# Binder design against a K Homology domain-containing protein

Target sequence: MIEVLLVPRDRINVIKDEEVVKKLEASIKIKLSFEENSVIIDGEGLELLQAKSIVKAIGRGFSPEKAFRLLSEEENLEIIELSEFNDKKIKILKSRLIGTNGKTWKMIESFSGCAVSVYGKTVSMIGKYEQMNIAREAVKMIIRGSKHSKVYSFLHQAEL

Starting 92-residue minibinder: QEKLSKFLDFMNSELYDEFLERHGIDDDDVDDFADAAVGLFMGDDDDFDYDDFLPGDDDLKEIMLKRKERAKKYKELAKEFLAELEALAAAQ

A model of the two together, with the target as the first chain:
């Protein structure tokens, strides 16, 4: 069965890397090929779904190393769209999600255990069910306009 | 580690809010202060590479660098907040 995924131009070369392709095809029973801005995945069932998630994660700005967390069935990818906001607001939200010297991003990753990526008009997370609940709420708090101090306090209280 | 945990508890307290008000920290700057404060415990990473983190997004990178410059004044104030918390803990 063949699936075709569109991937941002800036991200396609990350997926095309020989070691990335080799590891993905060795880890999952699928075959990758490429056509311009498309990643073509030939595979079956759960392996195809898993490979799609990994390719999507790299397309949303995750490094291959972080995207490969999705080889575990316990790990999930969630993509939160920011496209309902105008471009100026999106830049402000991305600035707040990253924080000065990346502190907000680091706080979310450290306290939730999720990997977090801010790319284009999305913020995305990779994590297990409970980790995802924590990271998602922190991200939603920031999007709703909560101050960083409240987000950091929430992360501390929510950490297992 | 434990200091960070205790510090984060105070960030949700009236003591934190009073400190902000007493020092006239503008609502527009409260996030910069909070980030500077947690930076005291997480290591001051002057080498955080915005080019590596935000490749090809020059507008956002410019915004982040301006925030970094604004935040420099809050590093010393964040140390004052920590000192006040330590003094309060010692008095109890």
């Amino acid at each position: 069965m063949i699936e075709v995924l569109l991937v941002p131009r800036d991200r396609i070369n990350v997926i095309k890397d020989e070691e990335v392709v080799k590891k993905l095809e060795a880890s999952i029973k699928i075959k990758l090929s490429f056509e311009e801005n498309s990643v073509i995945i030939d595979g079956e069932g759960l392996e195809l779904l898993q490979a799609k998630s990994i390719v999507k994660a790299i397309g949303r700005g995750f490094s291959p190393e972080k995207a490969f967390r999705l080889l575990s069935e316990e790990e999930n990818l969630e993509i939160i769209e920011l496209s309902e906001f105008n471009d100026k607001k999106i830049k402000i939200l991305k600035s707040r999600l990253i924080g000065t010297n990346g502190k907000t991003w680091k706080m979310i990753e450290s306290f939730s255990g999720c990997a977090v990526s801010v790319y284009g008009k999305t913020v995305s997370m990779i994590g297990k069910y409970e980790q995802m609940n924590i990271a998602r709420e922190a991200v939603k708090m920031i999007i709703r306009g909560s101050k960083h101090s409240k987000v950091y306090s929430f992360l501390h209280q929510a950490e297992l | 580690q434990e200091k960070l945990s205790k510090f984060l508890d105070f960030m949700n307290s009236e003591l934190y809010d009073e400190f902000l008000e007493r020092h006239g920290i503008d609502d527009d700057d409260v996030d910069d202060f909070a980030d500077a404060a947690v930076g005291l415990f997480m290591g001051d990473d002057d080498d955080f590479d915005y080019d590596d983190f935000l490749p090809g997004d020059d507008d956002l990178k410019e915004i982040m660098l301006k925030r970094k410059e604004r935040a420099k004044k809050y590093k010393e104030l964040a140390k004052e907040f920590l000192a006040e918390l330590e003094a309060l803990a010692a008095a109890q």

All structures and effects on binding here were computed rather than measured, and could be mistaken.

## Trial 1: L4→G, D35→E and M42→F

The variant with L4→G, D35→E and M42→F was predicted to be strongly affinity-lowering and was dropped. In the binder's third helix, D35 had hydrogen-bonded to the target's T100 backbone, H148 and Y152. Glutamate, a methylene longer, kept T100 and H148 and reached T104, but lost Y152 and K103. Nearby, F42 touched target M107 without methionine's contact to K106, while G4 gave up a faint contact with target F111. A poorer fit at 35 was a plausible cause, though not an isolated one.

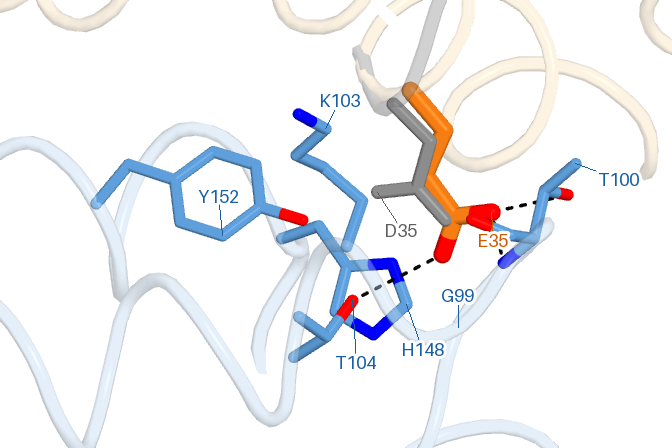
D35→E beside target T100, K103, T104, H148 and Y152, with the old side chain gray, the new one orange and target residues blue. In every panel, a dashed line is a polar contact in that particular model; only those that persist from model to model count as bonds in the text.

## Trial 2: L8→T and D59→Y

With L8→T and D59→Y, the binder was modelled as binding less tightly than the parent sequence, which stayed in place. L8, in the first helix, had rested against the target's M107, F111 and H156; the smaller, more polar threonine met only Y152. In the fourth helix, tyrosine still touched target K91 but could not replace aspartate's salt bridge. Either the reduced nonpolar cover or the missing charge could have been responsible.

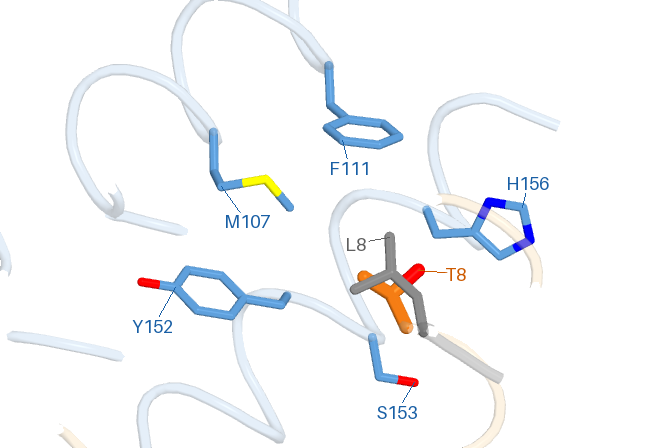
L8→T with target M107, F111, Y152, S153 and H156.

## Trial 3: L4→I, G39→K and R67→K

Against the parent sequence, L4→I, G39→K and R67→K lowered predicted affinity and were not kept. R67, in the fourth helix, had hydrogen-bonded to the side chain and backbone of target S95, whereas lysine only grazed S95 and T100. I4 made no lasting contact. K39, in the third helix, lay against target K103, putting like charges together. That may have been unfavorable, even though binder D44 gained a salt bridge to K103.

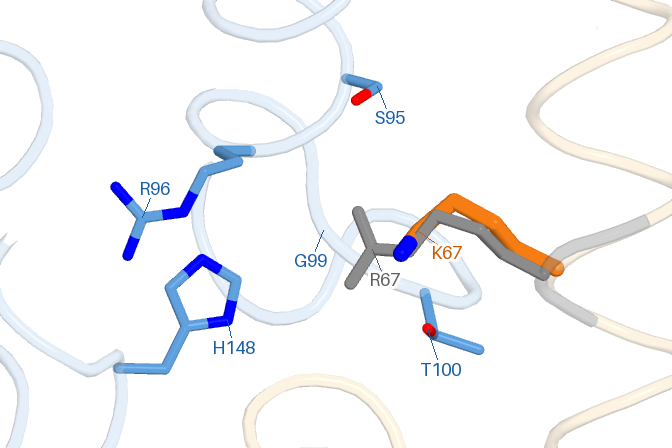
R67→K with target S95, R96, G99 and T100.

## Trial 4: D31→E, F53→Y and R67→M

Once D31→E, F53→Y and R67→M were introduced, binding was expected to fall far below that of the parent sequence, so they were discarded. In the third helix, E31 preserved aspartate's salt bridge to target R96 and hydrogen bond to the H148 backbone. Loop residue F53 had touched target I98 and W105, but tyrosine held only W105, perhaps because its hydroxyl suited that nonpolar patch poorly. M67 traded hydrogen bonds for packing against target S95, G99 and T100. These contacts did not single out a cause.

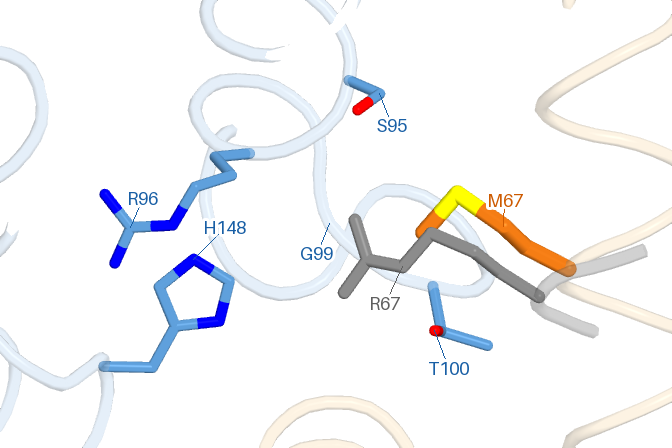
R67→M with target S95, G99 and T100.

## Trial 5: Y16→A and M42→F

The Y16→A and M42→F variant came out as roughly affinity-preserving in the prediction, and the parent sequence was retained. Alanine removed the second helix's contact with target S149, and F42 again kept target M107 but not K106. Neither lost contact appeared essential. Because M42→F was tolerated here, it became a less likely explanation for the drop in trial 1.

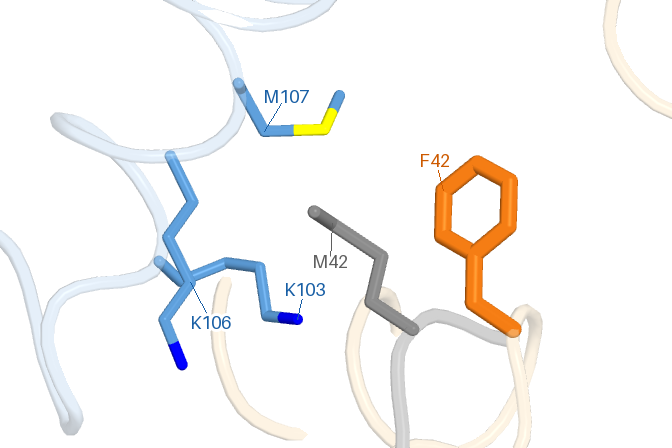
M42→F with target K103, K106 and M107.

## Trial 6: D17→E, D45→H and R67→H

A binder carrying D17→E, D45→H and R67→H was predicted to bind about as tightly as the parent sequence and did not replace it. E17, in the second helix, brushed target K147, where aspartate had made no lasting contact. Histidine at loop position 45 gave up the salt bridge to target K106, and H67 lost the hydrogen bonds to target S95. Both interactions therefore looked dispensable, suggesting that the other changes had mattered in trials 3 and 4.

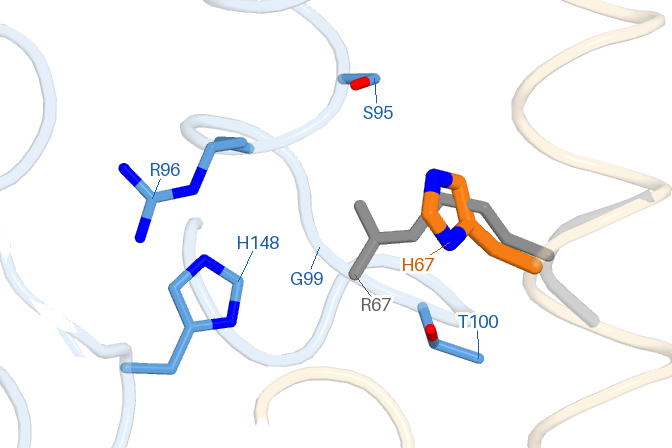
R67→H with target S95, R96, G99 and T100.

## Trial 7: V38→A and D45→E

Relative to the parent sequence, V38→A and D45→E reduced computed affinity and were set aside. V38, in the third helix, had sat against the target's K103 and Y152; alanine, lacking two methyl groups, scarcely reached Y152. E45 lost the salt bridge to target K106 and only skimmed N101 and K103. Since that bridge had gone without apparent cost in trial 6, the lost bulk at 38 was the likelier problem.

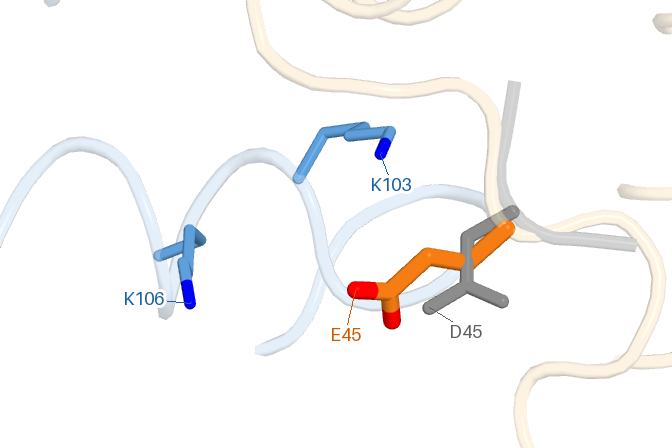
D45→E with target K103 and K106.

## Trial 8: D27→V and K68→L

With D27→V and K68→L, binding was expected to stay level with the parent sequence, and neither change was adopted. Position 27, in the third helix, made no sustained target contact with either residue. K68, in the fourth helix, had leaned on target N101, while leucine passed only lightly by T100 and N101. The lysine's charge and contact seemed to contribute little.

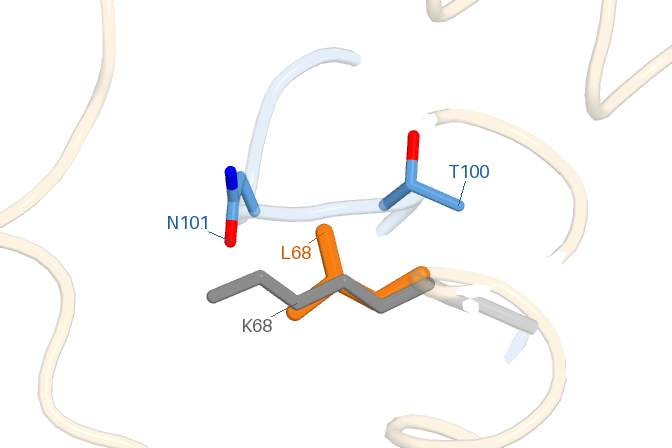
K68→L with target T100 and N101.

## Trial 9: D31→Y, I63→V and K68→R

The combination of D31→Y, I63→V and K68→R was computed to be sharply affinity-lowering and was rejected. Y31 still lay against the target's R96 and H148 and found the S146 backbone, but lost the salt bridge and the H148 backbone hydrogen bond. In the fourth helix, V63 contacted target K91, which isoleucine had only grazed, and R68 hydrogen-bonded to target N101. Replacing a compact acid with a bulky neutral ring beside R96 was the most plausible liability.

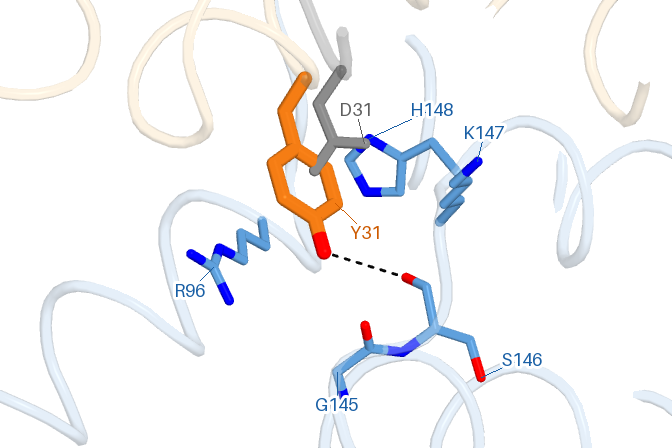
D31→Y with target R96, S146 and H148.

## Trial 10: Y16→F and D35→Q

The Y16→F and D35→Q variant was modelled as binding much less tightly than the parent sequence and went no further. F16 lost contact with target S149, as alanine had harmlessly done in trial 5, which pointed toward position 35. Glutamine hydrogen-bonded to target T104 and Y152 but abandoned T100, K103 and H148. Together with the glutamate in trial 1, this suggested that the site needed aspartate's short reach, and possibly its charge too.

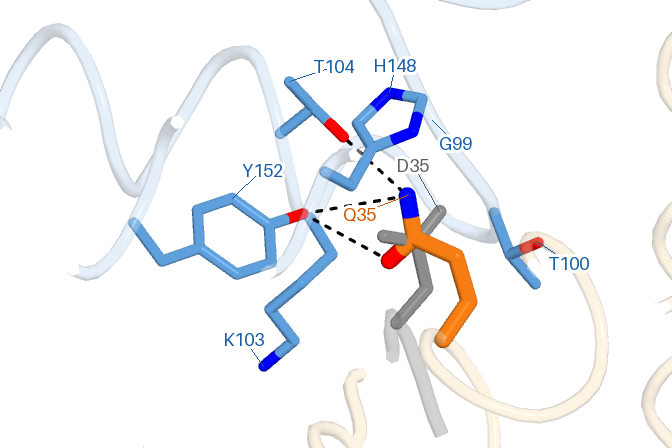
D35→Q with target T100, K103, T104, H148 and Y152.

## Trial 11: S5→G and K68→A

Taking the parent sequence as the baseline, S5→G and K68→A raised predicted affinity, and this variant became the new parent. In the first helix, G5 kept the backbone hydrogen bond to target H156 but lost serine's side-chain bond, while binder L4 settled against target F111. A68 only brushed target T100 and N101. Removing a lysine near this lysine-rich surface might have eased repulsion, but leucine had done that without benefit in trial 8. The contacts did not clearly explain the gain.

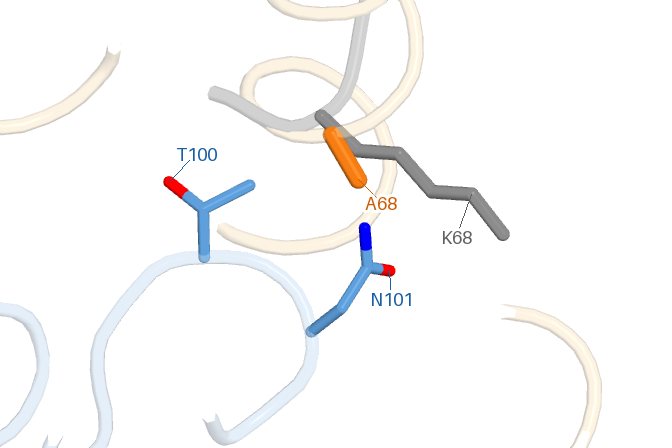
K68→A with target T100 and N101.

## Trial 12: L8→F, Y50→D and F53→K

After L8→F, Y50→D and F53→K, binding was expected to decrease steeply from the new parent sequence, which was kept. The binder shifted on the target, with F8 losing target F111 and picking up Y152 and S153. In the loop, D50 lost tyrosine's hydrogen bond to the target's N101 backbone, and K53 left target I98 and hardly reached W105. A charged side chain probably made a poor substitute for phenylalanine on that nonpolar patch, though the shift made blame hard to assign.

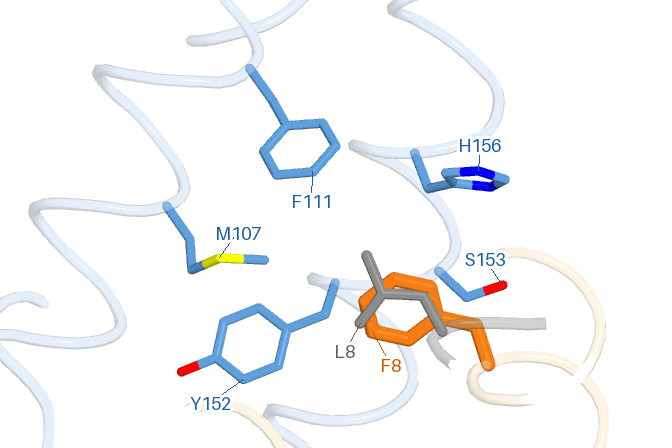
L8→F with target M107, F111, Y152, S153 and H156.

## Trial 13: V30→E and D31→E

The V30→E and D31→E variant was predicted to be affinity-lowering and was not carried forward. In the third helix, E30 exchanged valine's contact with target K147 for a hydrogen bond to S149. E31 kept the salt bridge to target R96 but this time lost the H148 backbone hydrogen bond. Charge alone may not have been enough at 31, although the neighboring change could also have contributed.

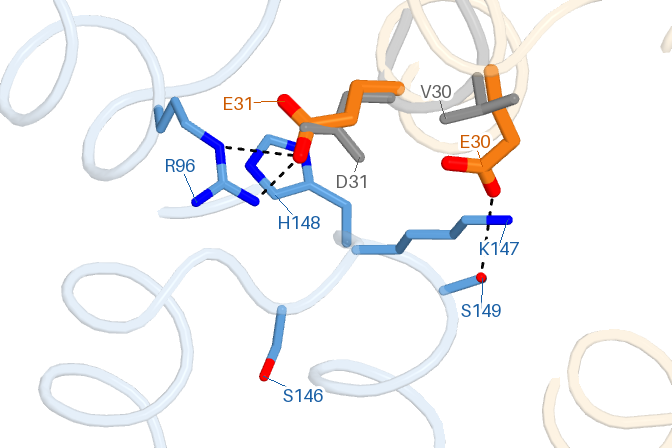
V30→E and D31→E with target R96, K147, H148 and S149.

## Trial 14: D31→E, D35→E and L54→I

With D31→E, D35→E and L54→I, the binder was computed to bind far less tightly than the parent sequence, and the changes were dropped. E31 held only the salt bridge to target R96, and E35 held only target T100. Both lost target H148, and E35 also lost Y152 and K103. In the loop, I54 touched target I98 just as leucine had. The likely cost lay in lengthening both acids, which dismantled much of the polar network without altering charge.

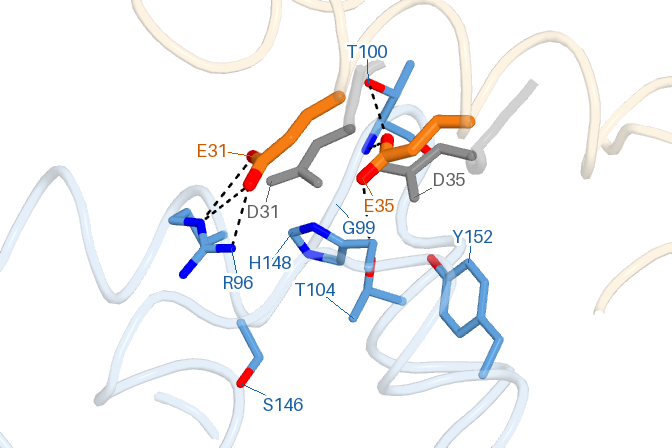
D31→E and D35→E with target R96, T100, H148 and Y152.

## Trial 15: Q1→S, G39→A and L60→M

Measured against the parent sequence in the model, Q1→S, G39→A and L60→M increased predicted affinity, and all were kept. Q1 had only skimmed target F111 and E159, whereas S1 made a backbone hydrogen bond to target H156 as G5 lost its own. Alanine, which generally favors helices more than glycine, firmed up the contact with target K103 without adding charge. In the fourth helix, the longer, flexible M60 added target K91 to leucine's contacts with K94 and S95. Binder L8 also moved from target M107 and F111 toward Y152 and S153. Any of these could have helped.

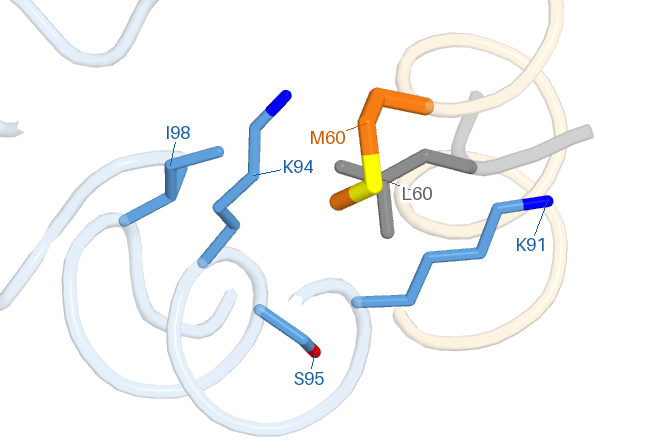
L60→M with target K91, K94, S95 and I98.

## The final design and what the target wants

The best design overall carried Q1→S, S5→G, G39→A, L60→M and K68→A. It was predicted to bind better than the starting design, with a confidently modelled interface.

Final sequence: SEKLGKFLDFMNSELYDEFLERHGIDDDDVDDFADAAVALFMGDDDDFDYDDFLPGDDDMKEIMLKRAERAKKYKELAKEFLAELEALAAAQ

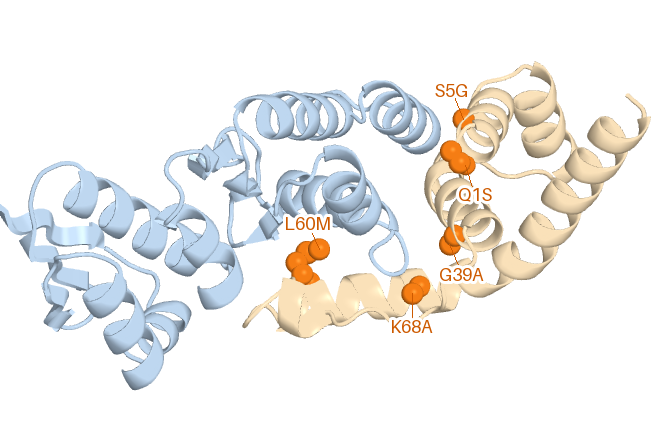
The whole final complex, with the target pale blue, the binder pale orange and side chains that differ from the start as orange spheres.

Most changes were tested in groups, so preferences at single positions remain inferences. The predictions most consistently favored aspartate at binder positions 31 and 35. D31 paired with target R96 and the H148 backbone, while D35 linked target T100, H148 and Y152. Every variant that replaced either fared worse, even with glutamate.

Around that polar center, the predictions favored nonpolar side chains: leucine at 8 against the target's Y152–H156 stretch, valine at 38 against K103, M107 and Y152, and phenylalanine at 53 against I98 and W105. Alanine at 39 and methionine at 60 suited the nonpolar stems of target lysines. Binder F48 and M64 also contacted the target, and D57 paired with target K94, but these were never varied.

Binder positions 16, 27, 42, 45, 67 and 68 each tolerated at least one substitution. The predictions argued against longer side chains at 31 or 35, a smaller one at 38, added polarity at 8 or 53, and lysine at 39 facing target K103.